Target, bacterial 6,7-dimethyl-8-ribityllumazine synthase: MREIKGRMDASGKRFVVIVSRWNELVTSALLSGALDELARHGEPEVEVIHVPGAWEIPAAASAAIEKKPPSAILALGCILQGETPHAGNLAAEVGSALMRMQVEKHLPIAWGILTPDSVEQALDRAGLKHGNKGREAALAAIEMADLLGRL

Starting nanobody (VHH): QVQLQESGGGLVQPGGSLRLSCAASGFTSNIVFMSWVRQAPGEGREWVSSIKTSDGKKYYDDSVKGRFTIARDNVKNTLYLLMDSLKSDDTAVYYCTTENKDPGGPGLITVWGQGTQVTVSS

The site combined target helix residues, including E24, L25, V119, E120 and L123, with loop residues such as W22, N23, L80 and E83. The nanobody's CDR3 lay along target W22 to L25, while CDR1 and CDR2 reached V119 and E120. Its framework took part too, with W47 against target L25, L123 and L128, and W112 against E24.

Numbering is sequential along each chain and follows no antibody scheme. All structures were computer models, and all effects on binding were predicted from them, with nothing measured.

## Variant 1: T110→I

Given T110→I, the variant was expected to bind far more weakly than the starting design. In CDR3, T110 had hydrogen-bonded to the backbone of target E24 and L25 while resting against E24. Isoleucine is bulkier and has no hydroxyl for those bonds, which may be why no reliable binding pose emerged.

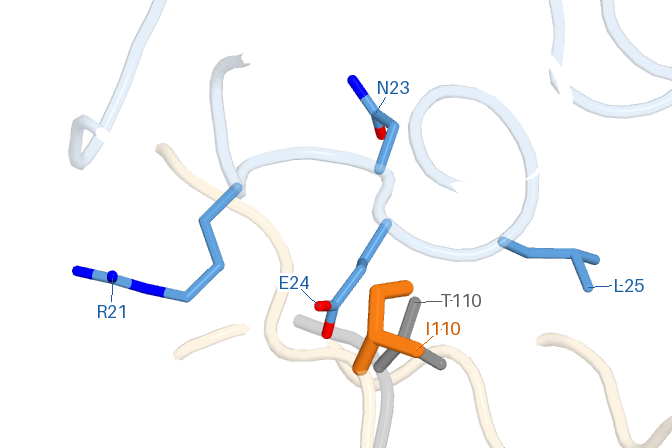
T110→I overlaid on the earlier pose near target N23, E24 and L25, with the old side chain gray, the new one orange and target residues blue. Here and below, any dashes link polar atoms that lie close in one sampled model; a bond that most other predictions lack is treated as absent in the text.

## Variant 2: T110→V

Against the working design, still the starting sequence, T110→V lost heavily on predicted affinity. The complex could not be modelled with confidence. Valine has nearly threonine's shape, with a methyl in place of the hydroxyl, so the missing hydrogen bonds looked a likelier cause than bulk.

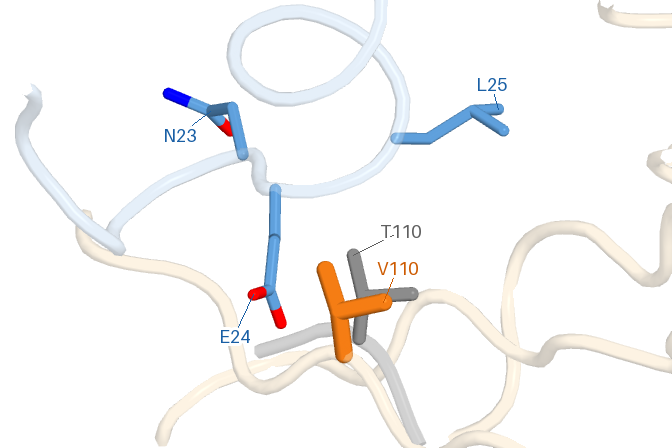
T110→V overlaid on the earlier pose beside target N23, E24 and L25.

## Variant 3: S50→M + D102→L + T110→N

The computed verdict on S50→M + D102→L + T110→N was strongly detrimental. Previously, S50 in CDR2 had grazed target L25 and L123, and D102 in CDR3 had lain against W22. No dependable pose remained. Asparagine is polar but might not reproduce threonine's bonding geometry, although this combination could not single out a cause.

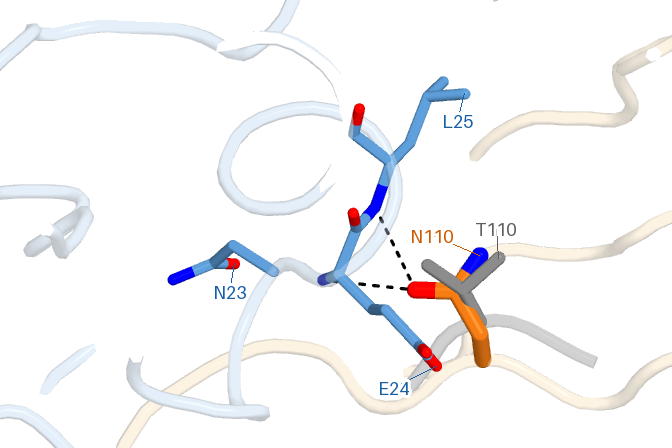
T110→N with target N23, E24 and L25.

## Variant 4: E99→W + G107→T + L108→M

Taken together, E99→W + G107→T + L108→M appeared to strongly disfavor binding in the model. In CDR3, E99 had rested on target L25, G107 had skimmed W22 and N23, and L108 had packed against L80 while its backbone hydrogen-bonded to N23. Extra bulk at 99 or 107 could have displaced the loop, but the new pose was too uncertain to tell.

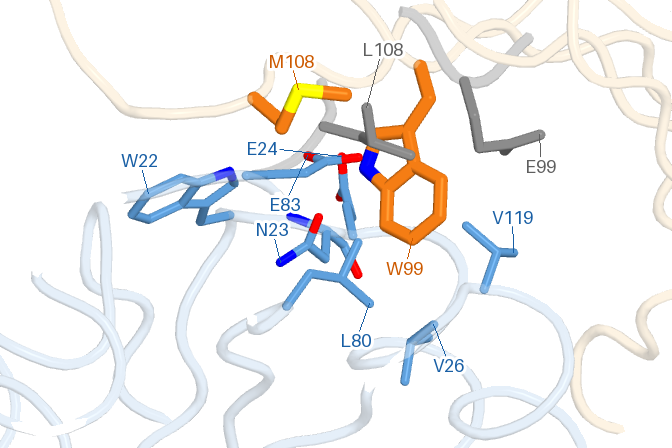
L108→M + E99→W among target W22, N23, E24, L80 and V119.

## Variant 5: K52→L + D102→L

With K52→L + D102→L, the variant was expected to outbind the working design, and it took over that role. In CDR2, K52 gave up a salt bridge to target E120 for a leucine that only brushed V119, while L102 lost steady contact with W22.

Elsewhere, binder F33 traded target E120 for L25 and L123, Y59 picked up L123 as W47 released it, and T110 lost its bond to E24. The more hydrophobic packing around F33 may have helped, but neither change could be credited alone.

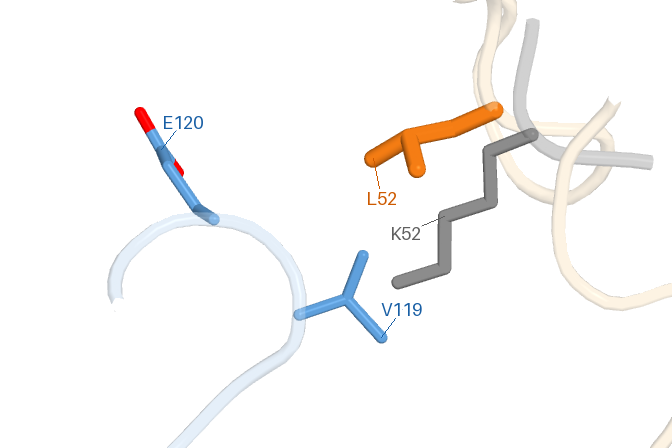
K52→L beside target V119 and E120.

## Variant 6: K101→Y

K101→Y lost to the new working design by a wide margin in predicted affinity. K101 in CDR3 had packed against target E83 and formed a salt bridge with it. Tyrosine removes the positive charge and adds a rigid ring, and either might explain why the variant found no convincing placement.

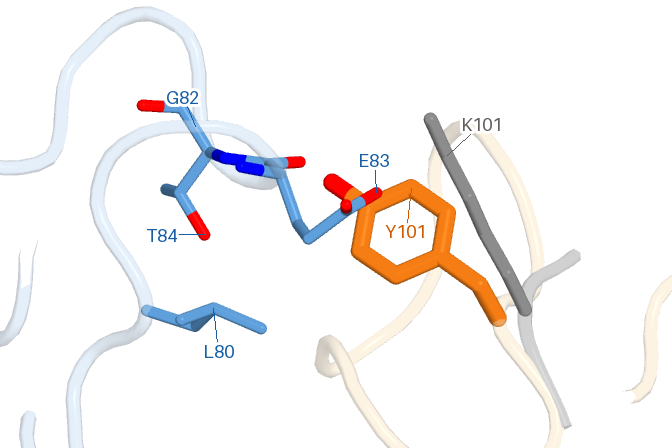
K101→Y overlaid on the earlier pose near target L80, E83 and T84.

## Variant 7: G107→R + L108→Y

G107→R + L108→Y was judged highly detrimental to modelled binding. G107 had lightly touched target W22, N23, E83 and T84, right beside L108's backbone bonds to N23. Larger side chains plausibly crowded this stretch, though there was no trustworthy pose to confirm it.

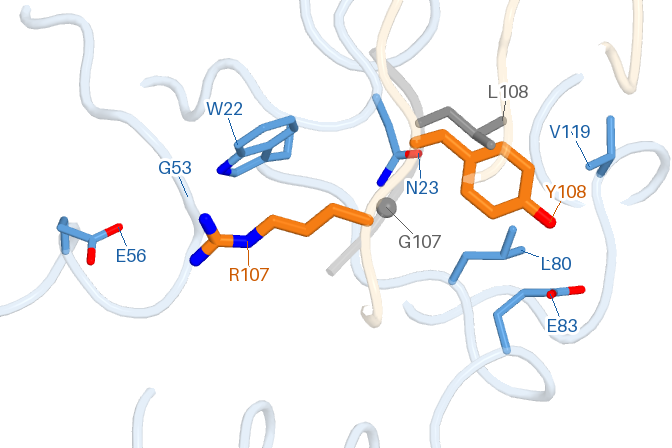
G107→R + L108→Y among target W22, N23, L80, E83 and V119.

## Variant 8: T110→N

Taken on its own, T110→N appeared to weaken predicted binding greatly. In the working design, T110 still hydrogen-bonded to the backbone of target L25, whereas the asparagine variant could not be placed reliably. Alongside the isoleucine and valine results, this suggested that the position needed both threonine's compact shape and its hydroxyl.

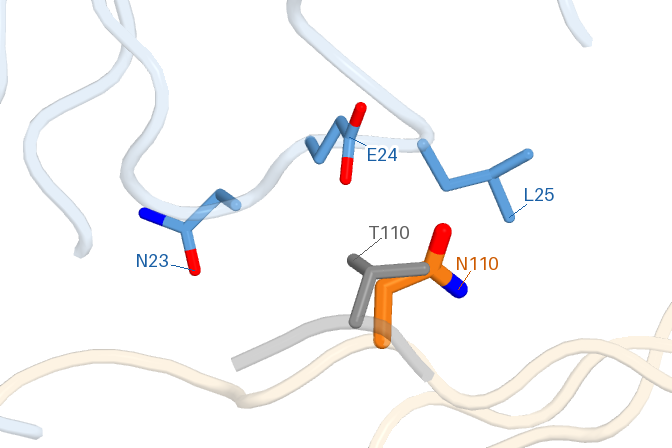
T110→N next to target N23, E24 and L25.

## Variant 9: G107→L

Given G107→L, binding was expected to fall far short of the working design. Glycine's light contacts with the target's W22 and E83 loops gave way to an uncertain pose. This single change suggested either too little room for leucine or a backbone turn that relied on glycine's flexibility.

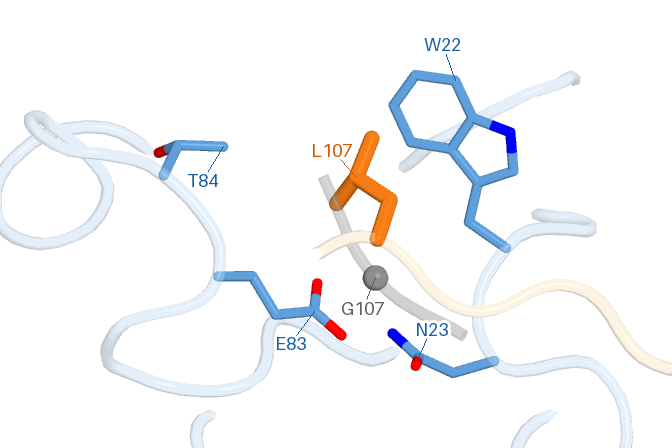
G107→L with target W22, N23, E83 and T84.

## Variant 10: F33→L + L52→K + L102→V

Against the working design, F33→L + L52→K + L102→V won decisively on predicted affinity, and all three changes were carried forward. In CDR1, L33 kept target V119 but dropped phenylalanine's contacts with L25 and L123. K52 regained its salt bridge to E120, V102 packed against W22, and target L123 passed from binder Y59 back to W47.

Pairing opposite charges and putting a small hydrophobic group on a tryptophan ring both make chemical sense, but the individual contributions were not separated.

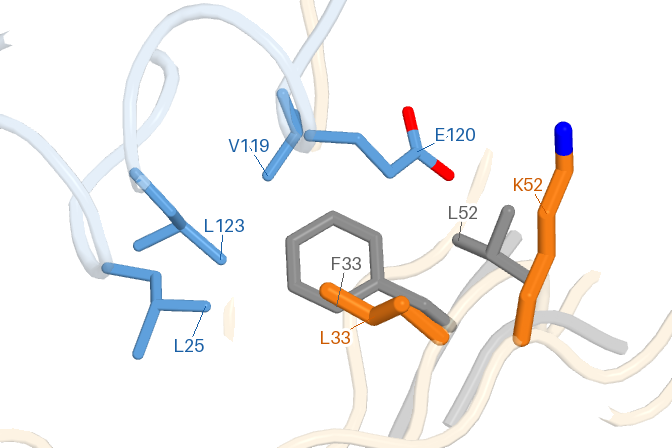
F33→L + L52→K with target L25, V119, E120 and L123.

## Variant 11: K52→R + E99→W

The prediction for K52→R + E99→W was severely detrimental. K52 had paired with target E120 and E99 had lain against L25, but the variant had no credible pose. Arginine keeps the charge, so suspicion fell on the bulky tryptophan shared with variant 4, though that change was never tested alone.

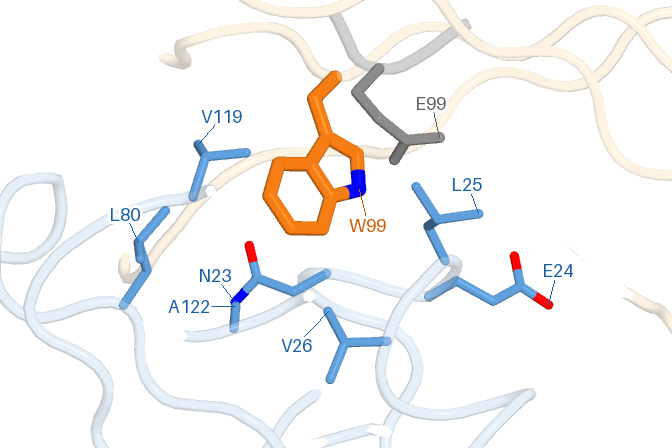
E99→W among target N23, L25, V26, L80 and V119.

## Variant 12: S50→V + T97→L + T110→R

As a set, S50→V + T97→L + T110→R appeared to sharply disfavor modelled binding. S50 and CDR3's T97 had both just reached target L25, while T110 bonded to its backbone. The new contacts could not be established. A long arginine at 110 seemed a poor fit given the earlier replacements there, but the other changes could also have crowded L25.

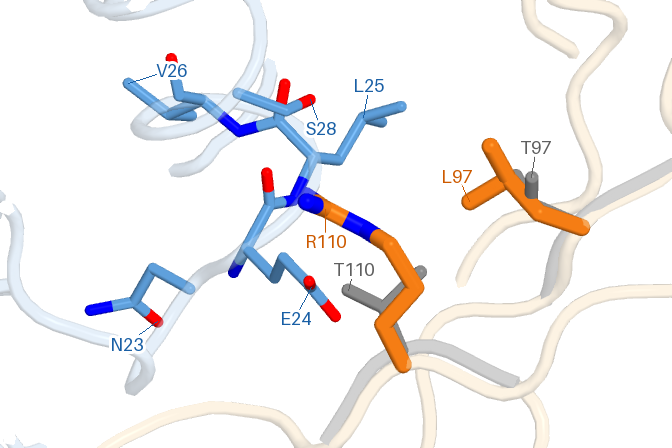
T110→R + T97→L overlaid on the earlier pose near target E24, L25 and S28.

## Variant 13: V32→T + K101→S + G105→A

With V32→T + K101→S + G105→A, the variant was expected to bind about as well as the working design, which was retained. Position 32 in CDR1 made no steady contact either way. In CDR3, A105 gained packing on target W22, while faint contacts from 101 and 105 to E83 disappeared. K52 also lost its packing on E120.

K101 was only grazing E83 by this stage, which may explain why replacing it was tolerated here, unlike in variant 6.

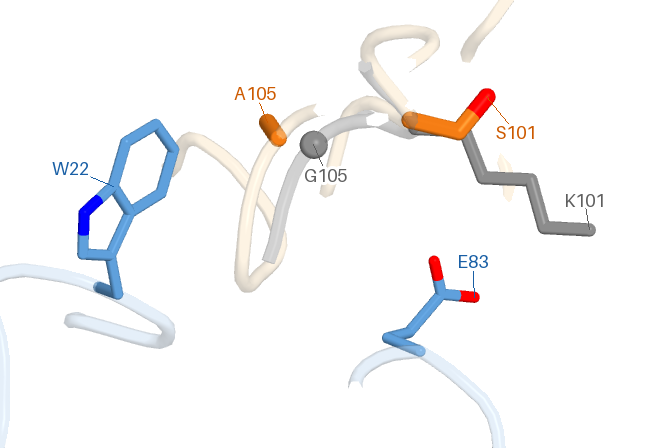
G105→A + K101→S with target W22 and E83.

## Variant 14: I109→L

I109→L beat the working design on predicted affinity and was carried forward. At this CDR3 position, isoleucine had packed against target W22, whereas leucine hardly reached it. Binder K52 also lost its packing and salt bridge with E120. These contacts did not explain the gain.

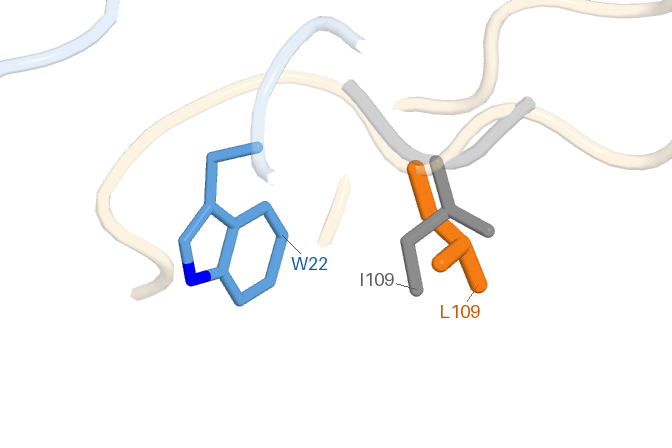
I109→L beside target W22.

## Variant 15: S50→G

The computed verdict on S50→G was detrimental. Serine's light touch on target L25 and L123 vanished, although binder W47 gained packing on L25 and K101 on E83. Glycine may have left a small cavity or loosened the start of CDR2.

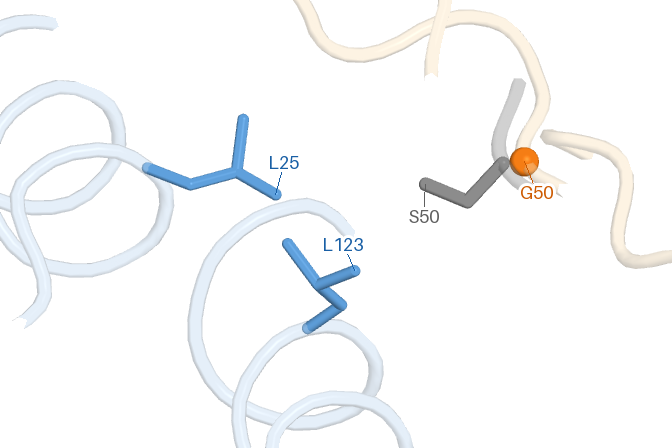
S50→G with target L25 and L123.

## Variant 16: L33→F + E99→D + K101→S

Taken together, L33→F + E99→D + K101→S appeared to cut predicted binding substantially. Position 33 lost target V119, position 99 lost L25, and both 101 and the unchanged L108 lost E83. Aspartate is one methylene shorter than glutamate and may have been unable to reach L25, but its share of the loss was not isolated.

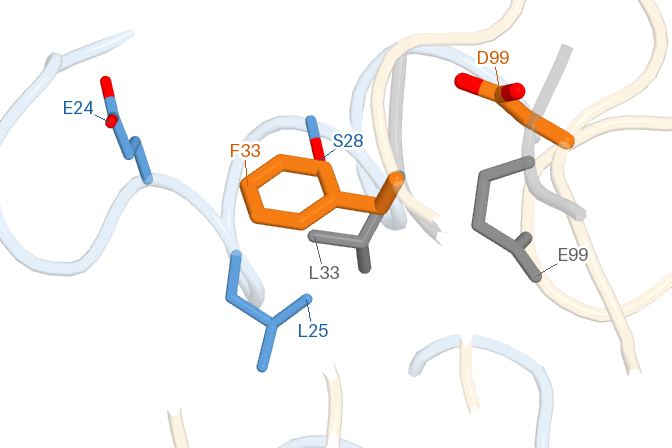
L33→F + E99→D near target E24, L25 and S28, with the old binder overlaid on the new pose.

## Variant 17: S35→L + E99→D

Given S35→L + E99→D, the variant was expected to bind far less well than the working design. S35 in CDR1 and E99 had both packed against target L25, and no well-defined pose survived their replacement. Enlarging one while shortening the other may have spoiled the fit around that leucine.

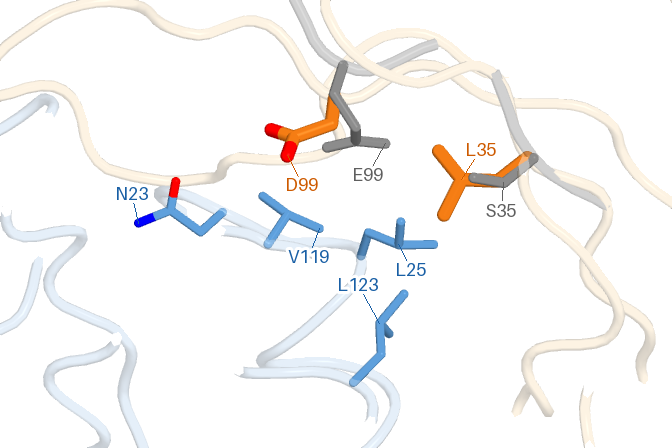
S35→L + E99→D overlaid on the earlier pose near target N23, L25, V119 and L123.

## Variant 18: L33→H + P106→H

Against the working design, L33→H + P106→H lost on predicted affinity. H33 kept target V119 and added packing and a hydrogen bond to E120. In CDR3, H106 preserved proline's contact with W22 and its backbone bond to T84, while K101 and G107 gained contacts with E83.

The added contacts did not account for the decline. The cost of burying polar rings, or of losing proline's rigidity, may have outweighed them.

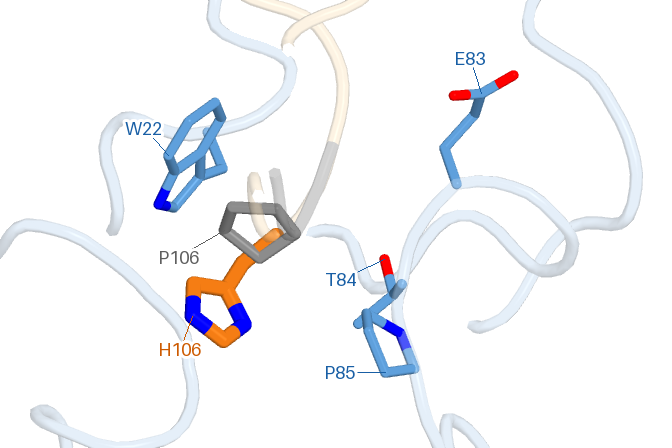
P106→H with target W22, E83, T84 and P85.

## The resulting design

The best design was variant 14, predicted to bind far better than the start. It differed from the start by F33→L + D102→V + I109→L, with K52 replaced and then restored along the way.

Final nanobody: QVQLQESGGGLVQPGGSLRLSCAASGFTSNIVLMSWVRQAPGEGREWVSSIKTSDGKKYYDDSVKGRFTIARDNVKNTLYLLMDSLKSDDTAVYYCTTENKVPGGPGLLTVWGQGTQVTVSS

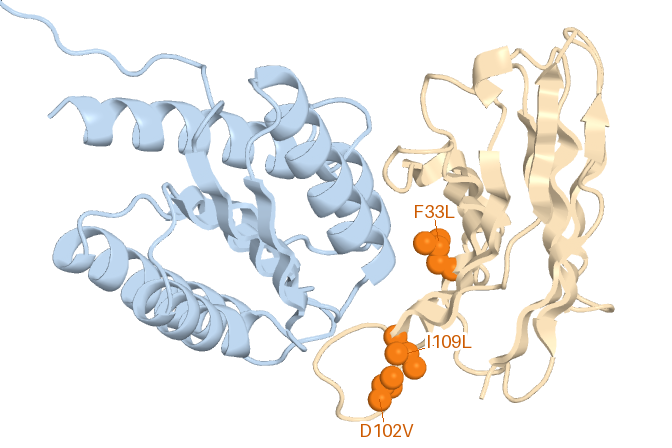
The whole final complex, with the target pale blue, the binder pale orange and side chains that differ from the start as orange spheres.

For this target, the predictions favored a CDR3 fitted closely to the backbone from N23 to L25. Binder T110 supplied a compact hydroxyl for E24 and L25, and L108 bonded to N23 through its own backbone while packing against L80, E83 and V119. Glycine was preferred next door at 107. Framework W112 and W47, never varied, covered target E24 and the L123 and L128 patch, respectively.

Around that core, the best model used modest hydrophobic side chains: L33 on target V119, and V102 and P106 on W22. Leucine was favored over isoleucine at 109, for unclear reasons. Small serines at 35 and 50 and the longer E99 surrounded target L25. Lysine at 52 could pair with E120, though the final model did without that salt bridge.

The predictions argued against replacing T110, adding bulk at 107, putting tyrosine at 101 or trimming S50 to glycine. Tryptophan or aspartate at 99, and histidines at 33 and 106, also fared poorly, although only combined changes supported those cautions.